# Fitting a minibinder to a DUF433 domain

How do you hold on to a surface that is acidic in one place and greasy right next door? That is the problem posed by this site on a DUF433 domain-containing protein from Actinomycetes. Carboxylates lie beside small hydrophobic side chains and tyrosine rings, so a binder has to pair charges and cover nonpolar surface within a short distance.

The target sequence: MNHPAPAFGVPAPVVAHLSPPQRRYPRDTPLLERIVVDPEIVHGRPVVRGTRMRVADVLALLAAGSSVAEILEDYPYLTEDDIRACLQYAAAQVDHAILITS

The starting design, a helical minibinder of 91 residues: SSRDSLRARRNLERYGAGEDPEVVEAFQAALRIVERALERGNAALLPGLVAQLDSLDADVARSFREFLRENAPLVDDEPIRRHLEELARRQ

Computed backbone of the complex, before any changes:
């Protein structure tokens, strides 16, 4: 069972495709701080901080029946808390009246 | 089978033999996403692959898209085939 603390000789700039287990966030980081909305990242769509993985992508995986364990295996740069953050973000976004347009 | 029509291992050997382990793992992760969708017959598992490919080094992503270009037309599941072909054409 490997401890992936250091990148195995890989420079820090390669964080965008880290295969080793995820970078840890500071302890007690509020879940919503794990979601970023930046116009320069995926056209301003909500993504998991430090990635280009959209909240919508995570939700679509869950809706398609992926388990959390499967998502973490397939997207090793995500953590369980990132997935929870996506759910919390989405819950907040839909907690309002729906306007119906033609 | 769906796994055989994608020939994931053959293309990994072509691309990743002797490469940085992180690069090999990243290619394998992208491949697992495709294989899982095929095993379940569920194209809804594919949208995350865009984010995965965008996270890869450009050369790795290009190699994976070439792999998709070669193998997606052989996929029998039409919704999955269409998604993979579309993904292979982007960028």
């Amino acid at each position: 069972m490997n401890h992936p603390a250091p990148a195995f000789g890989v420079p820090a700039p390669v964080v965008a495709h880290l295969s080793p287990p995820q970078r840890r966030y500071p302890r007690d980081t509020p879940l919503l701080e794990r979601i970023v909305v930046d116009p320069e990242i995926v056209h301003g769509r909500p993504v998991v901080r430090g990635t280009r993985m959209r909240v919508a992508d995570v939700l679509a995986l869950l809706a398609a029946g992926s388990s959390v364990a499967e998502i973490l295996e397939d997207y090793p740069y995500l953590t369980e808390d990132d997935i929870r953050a996506c759910l919390q973000y989405a819950a907040a976004q839909v907690d309002h009246a729906i306007l119906i347009t033609s | 089978s769906s796994r055989d029509s994608l020939r994931a291992r053959r293309n990994l050997e072509r691309y990743g033999a002797g490469e940085d382990p992180e690069v090999v793992e990243a290619f394998q992760a992208a491949l697992r996403i495709v294989e899982r969708a095929l095993e379940r017959g569920n194209a809804a598992l594919l949208p995350g692959l865009v984010a995965q490919l965008d996270s890869l080094d450009a050369d790795v992503a290009r190699s994976f898209r070439e792999f998709l270009r070669e193998n997606a037309p052989l996929v029998d599941d039409e919704p999955i085939r269409r998604h993979l072909e579309e993904l292979a054409r982007r960028q």

All structures and binding effects here are computed from modelled interfaces, and none is measured.

At the start, the binder's second helix presents R32, R36 and R40 to the target's acidic E70, E73 and D74, while binder I33 rests against target D74 and Y75. Binder N42, in the following loop, and L45, in the third helix, both meet target A64. Further along, binder A51 touches target M53, and binder Q52 reaches target Y75 and Y77. Each step mutates the binder and is compared with the parent sequence, meaning the best design so far.

Step 1. Variant N42->W behaves in the prediction as a compromised binder. The loop asparagine hydrogen-bonds to the backbone of target A64, and with tryptophan there the complex cannot be placed reliably. A bulky ring is probably a poor substitute for a small amide so near the target's main chain.

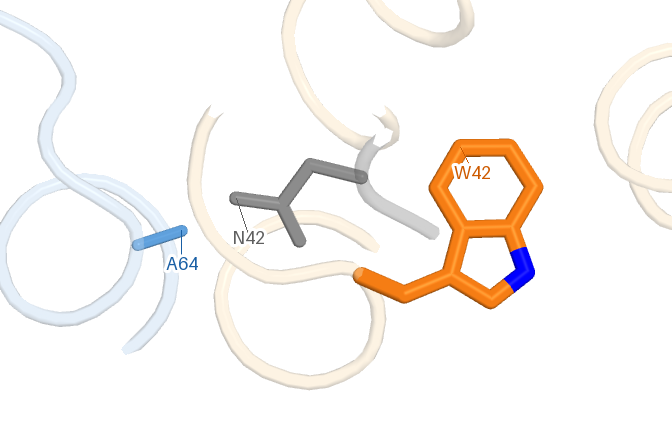
N42->W beside target A64, laid onto the earlier pose, with the old side chain gray, the new one orange and the target blue. Only one of the repeated predictions is pictured each time, with dashes for its possible hydrogen bonds; the discussion ignores those that don't recur across predictions.

Step 2. R32->K, compared with the parent sequence, is predicted to reduce affinity. This second-helix arginine hydrogen-bonds to the backbone of target E73 and forms a salt bridge with D74, while the lysine variant has no dependable binding geometry. The charge is unchanged, which suggests that the reach and broad hydrogen-bonding head of arginine matter.

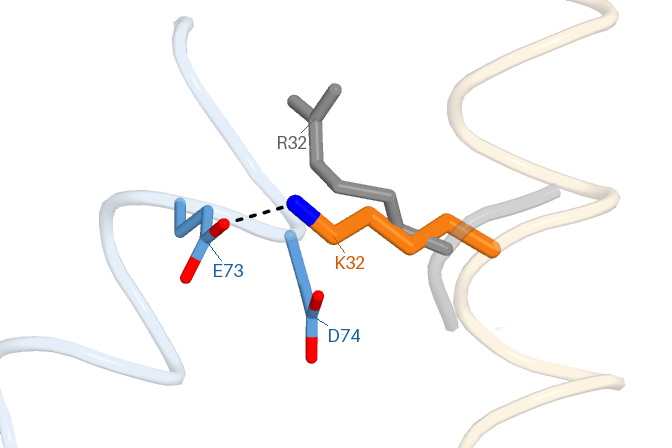
R32->K with target E73 and D74.

Step 3. One would expect the P47->A variant to bind much more tightly than the parent sequence. The proline, in the third helix, only grazes target D57, whereas alanine settles against target L61. The binder also gains a hydrogen bond from its G48 backbone to target Y75, and a contact between its D54 and target R52. Removing the proline ring may let the whole helix seat more closely. The mutation is carried forward.

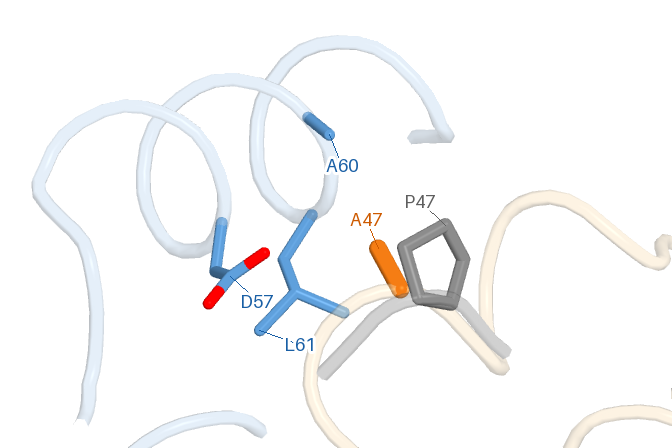
P47->A with target D57, A60 and L61.

Step 4. The variant combining L45->F, A47->S and A51->G is modelled as a severely compromised binder, with no trustworthy pose. The original third-helix residues cover target A64, L61 and M53, respectively. Phenylalanine adds bulk, serine adds polarity and glycine removes a methyl group, so any of them could spoil the fit.

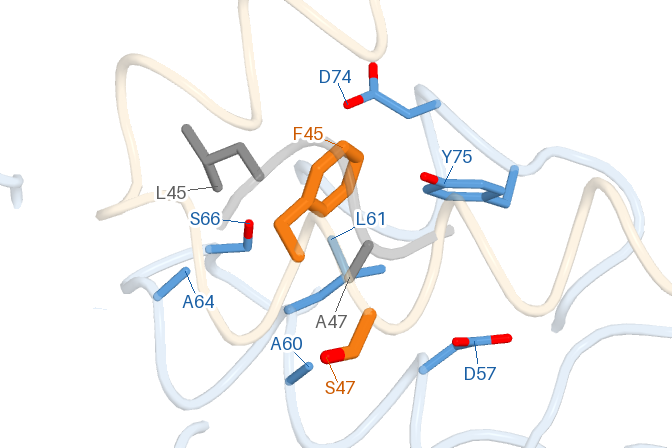
L45->F and A47->S laid onto the earlier pose, with target residues including L61, A64 and Y75.

Step 5. D54->F is predicted to reduce affinity sharply. In the parent sequence, this third-helix aspartate lies against target R52 and forms a salt bridge with it. Phenylalanine can stack on arginine in principle, but it cannot pair with the charge, and the variant finds no convincing pose.

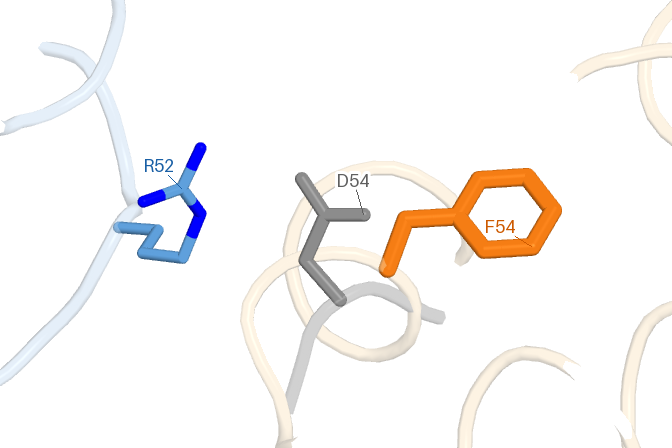
D54->F laid onto the earlier pose, with target R52.

Step 6. With R7->E and A26->R, one would expect tighter binding. Position 7, in the first helix, has no stable target contact either way. In the second helix, the new R26 just reaches target P76 and Y77, where alanine made no lasting contact, and binder A29 now meets target D74. These modest changes do not reveal which mutation helps. Both join the parent sequence.

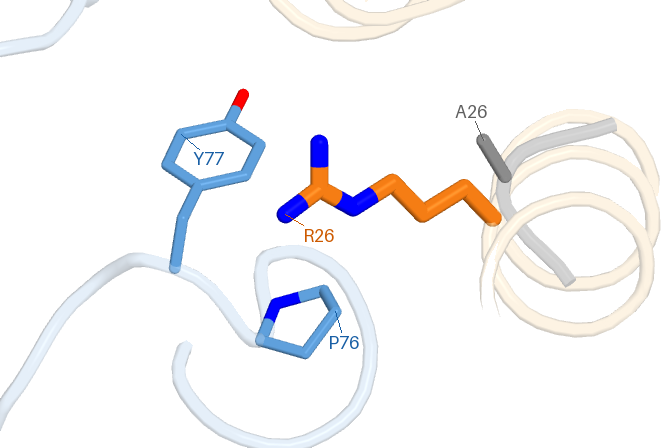
A26->R with target P76 and Y77.

Step 7. The variant with E19->R and R32->K comes out as a weaker predicted binder. Loop position 19 makes no lasting target contact before or after. K32 still lies against target E73 and pairs with its charge, but loses arginine's hydrogen bond to that residue's backbone and the salt bridge to D74. Those losses are the likely cause, given step 2.

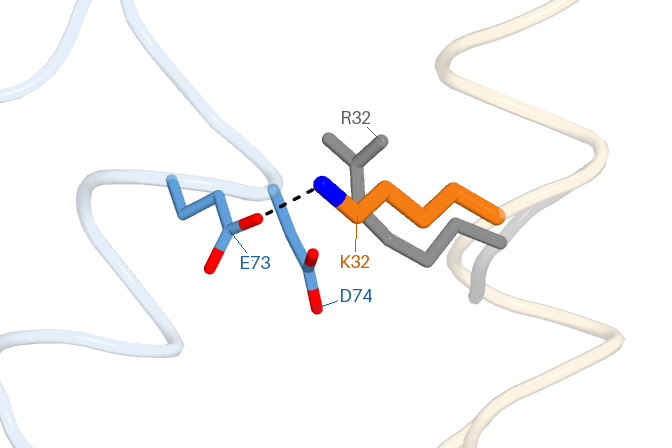
R32->K with target E73 and D74.

Step 8. R32->Q, R36->L and R40->I together are predicted to reduce affinity greatly. These arginines supply the second helix's salt bridges to target E70, E73 and D74, and without them no reliable complex emerges. Neutral side chains presumably leave the acidic patch without partners, though the cost cannot be divided among the positions.

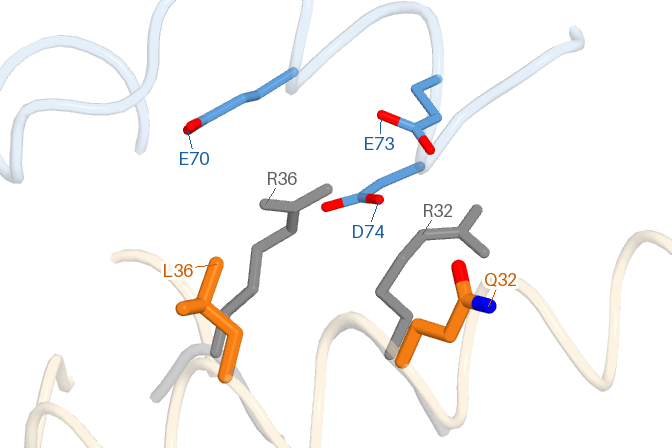
R36->L and R32->Q laid onto the earlier pose, with target E70, E73 and D74.

Step 9. One would expect the D54->L variant to bind far more weakly. Leucine is closer to aspartate in size than phenylalanine is, yet it too gives up the salt bridge to target R52 and leaves the pose uncertain. Together, the substitutions point to lost charge or polarity more than to bulk.

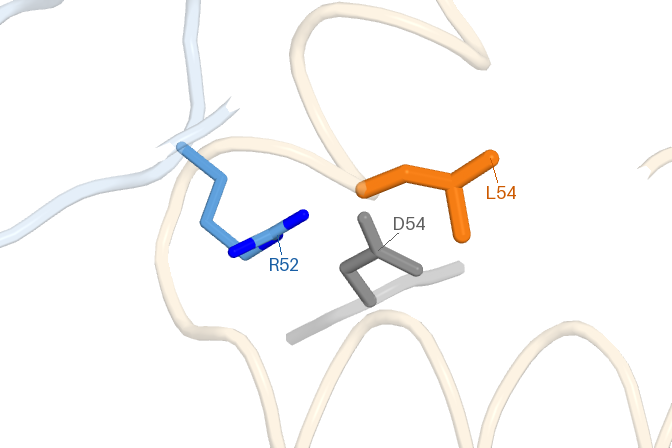
D54->L laid onto the earlier pose, with target R52.

Step 10. The variant with A29->F and L45->D behaves computationally as a badly compromised binder. Binder A29 sits against target D74 and binder L45 against target A64, but the variant cannot be positioned with confidence. A large ring may crowd the first spot, and a carboxylate may be costly to bury at the second. Either could be responsible.

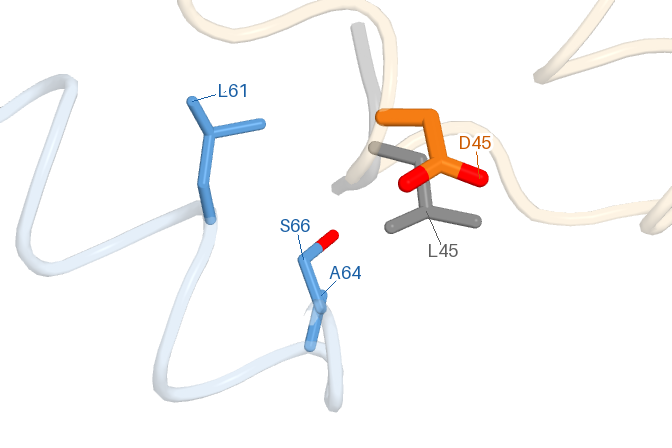
L45->D with target L61, A64 and S66.

Step 11. R32->K, E35->L and E86->R are predicted to lower affinity. Positions 35 and 86, in the second and fifth helices, form no stable target contacts in either version. K32 keeps only a salt bridge to target E73, and binder R36 loses its own bridge to that glutamate. The thinner network around the acidic patch is a plausible explanation.

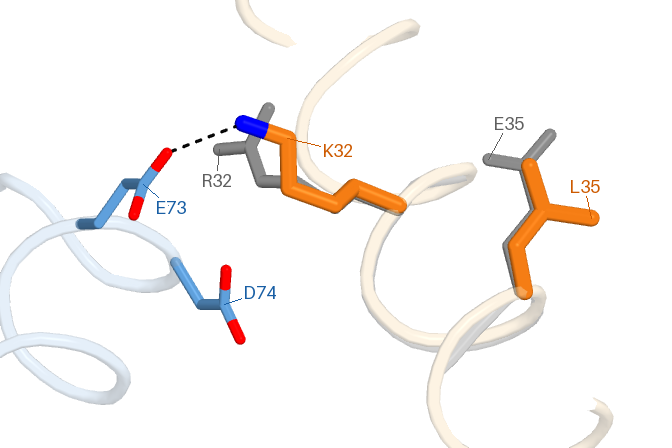
R32->K and E35->L with target E73 and D74.

Step 12. One would expect the variant with R32->K and P73->E to bind more weakly. The binder's position 73, in its fourth helix, has no lasting target contact with either side chain. Lysine again pairs with target E73 but misses its backbone and D74, and binder A29 also loses touch with D74. Every variant carrying K32 so far has fallen behind its parent.

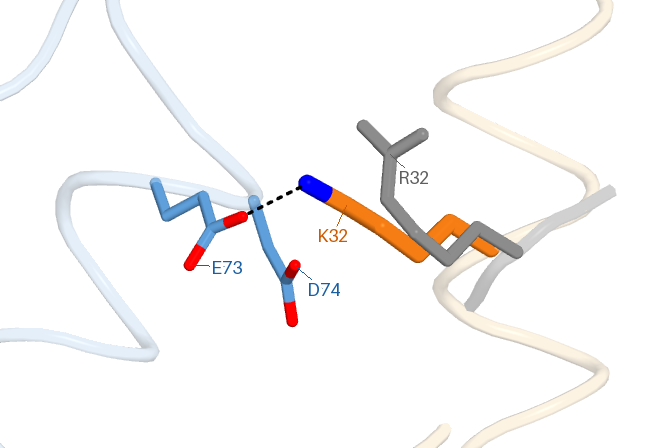
R32->K with target E73 and D74, the old binder laid onto the new pose.

Step 13. Variant G48->N is modelled as a heavily compromised binder, with no well-defined pose. This third-helix glycine sits just within reach of target M53, D57, L61 and Y75. Such light contacts can look like room to grow, but the result suggests that the helix passes too close to fit an asparagine.

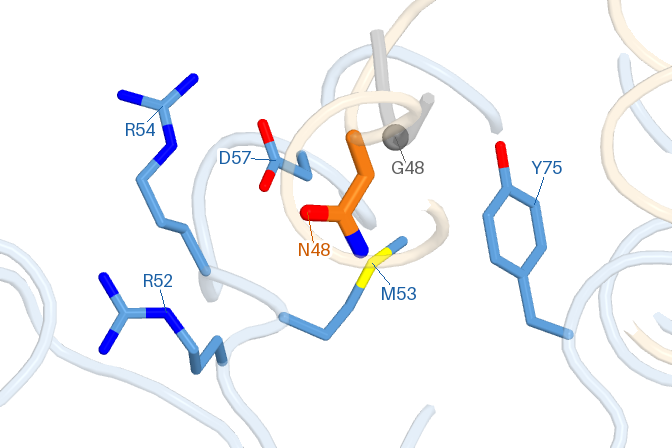
G48->N laid onto the earlier pose, with target R52, M53, R54, D57 and Y75.

Step 14. E66->R is predicted to leave affinity about the same. Neither side chain at this fourth-helix position engages the target steadily, which probably explains why a charge reversal matters so little. The parent sequence keeps E66.

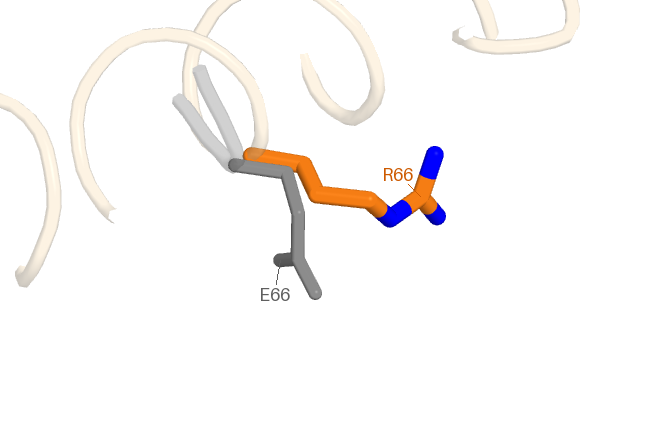
E66->R, with no target residue close enough to be drawn.

Step 15. With E22->A, Q52->D and V60->A, one would expect tighter binding. Binder positions 22 and 60, in the second and fourth helices, make no stable target contact before or after. Binder D52 keeps glutamine's hydrogen bond to target Y77, but gives up its contact with Y75 and its bond to the D74 backbone. Binder R26 now bonds to that backbone, and the binder's D54 backbone bonds to target R52. Meanwhile, binder A29 and R32 no longer rest against target D74 and E73, respectively, and binder R36 loses its salt bridge to E70. This mixed exchange does not clearly explain the gain or credit any one mutation. All three are carried forward.

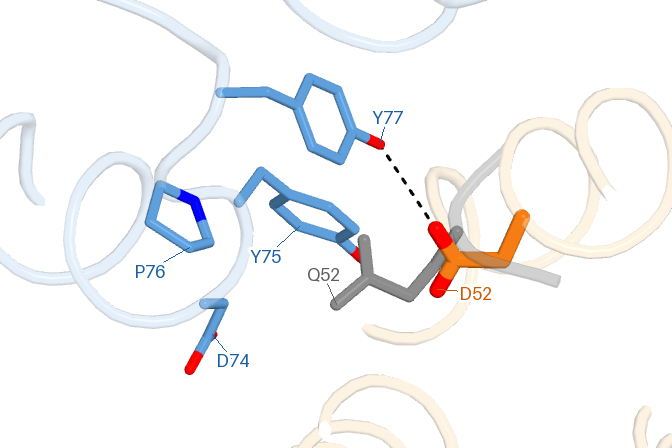
Q52->D with target D74, Y75, P76 and Y77.

Step 16. The variant with E25->W, I33->S and A47->N is computed to be a much poorer binder, and its placement is unreliable. In the parent sequence, binder E25 skims target P76, I33 covers target D74 and Y75, and A47 meets target L61. Added bulk at the edge could hurt, as could replacing either nonpolar contact with a polar group.

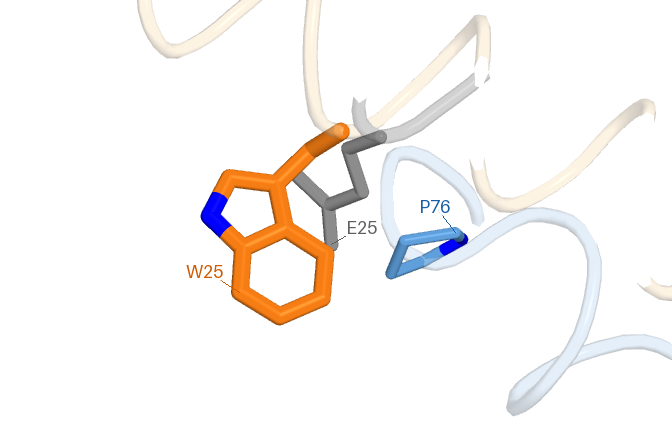
E25->W laid onto the earlier pose, with target P76.

The best design overall comes from step 15 and carries R7->E, E22->A, A26->R, P47->A, Q52->D and V60->A. It is predicted to bind far better than the starting design, with a confidently modelled interface.

Its sequence: SSRDSLEARRNLERYGAGEDPAVVERFQAALRIVERALERGNAALLAGLVADLDSLDADAARSFREFLRENAPLVDDEPIRRHLEELARRQ

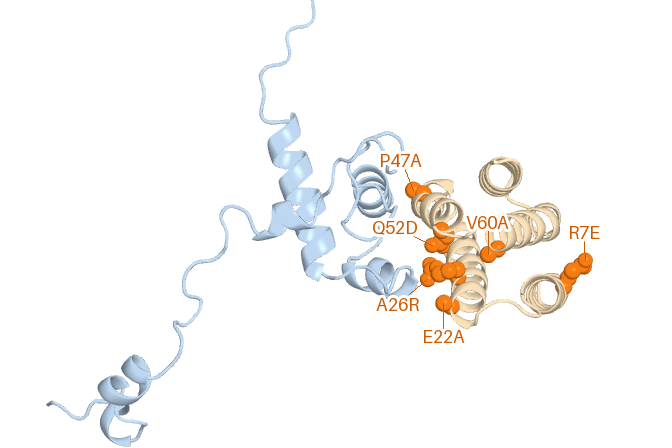
The final complex, with the target pale blue, the binder pale orange and the side chains that differ from the start shown as orange spheres.

So what does this target want? Facing its acidic patch, the predictions favor arginines on the binder's second helix: R36 pairs with target D74, R40 pairs with E70, and R26 bonds to the D74 backbone. They also prefer arginine to lysine at 32, although that residue is not among the best design's main contacts.

Across the nonpolar surface, the favored designs keep binder I33 against target D74 and Y75, L45 against A64, A47 against L61 and A51 against M53, with glycine at 48 where space seems tight. Around the edges they use small polar side chains: binder N42 for the target A64 backbone, D52 for Y77 and D54 beside R52.

The predictions argue against proline at 47, asparagine at 48, tryptophan at 42, hydrophobic replacements at 54 and neutralizing the arginines together. Polar or bulkier groups at the nonpolar contacts also look risky, though they were tried only in combination.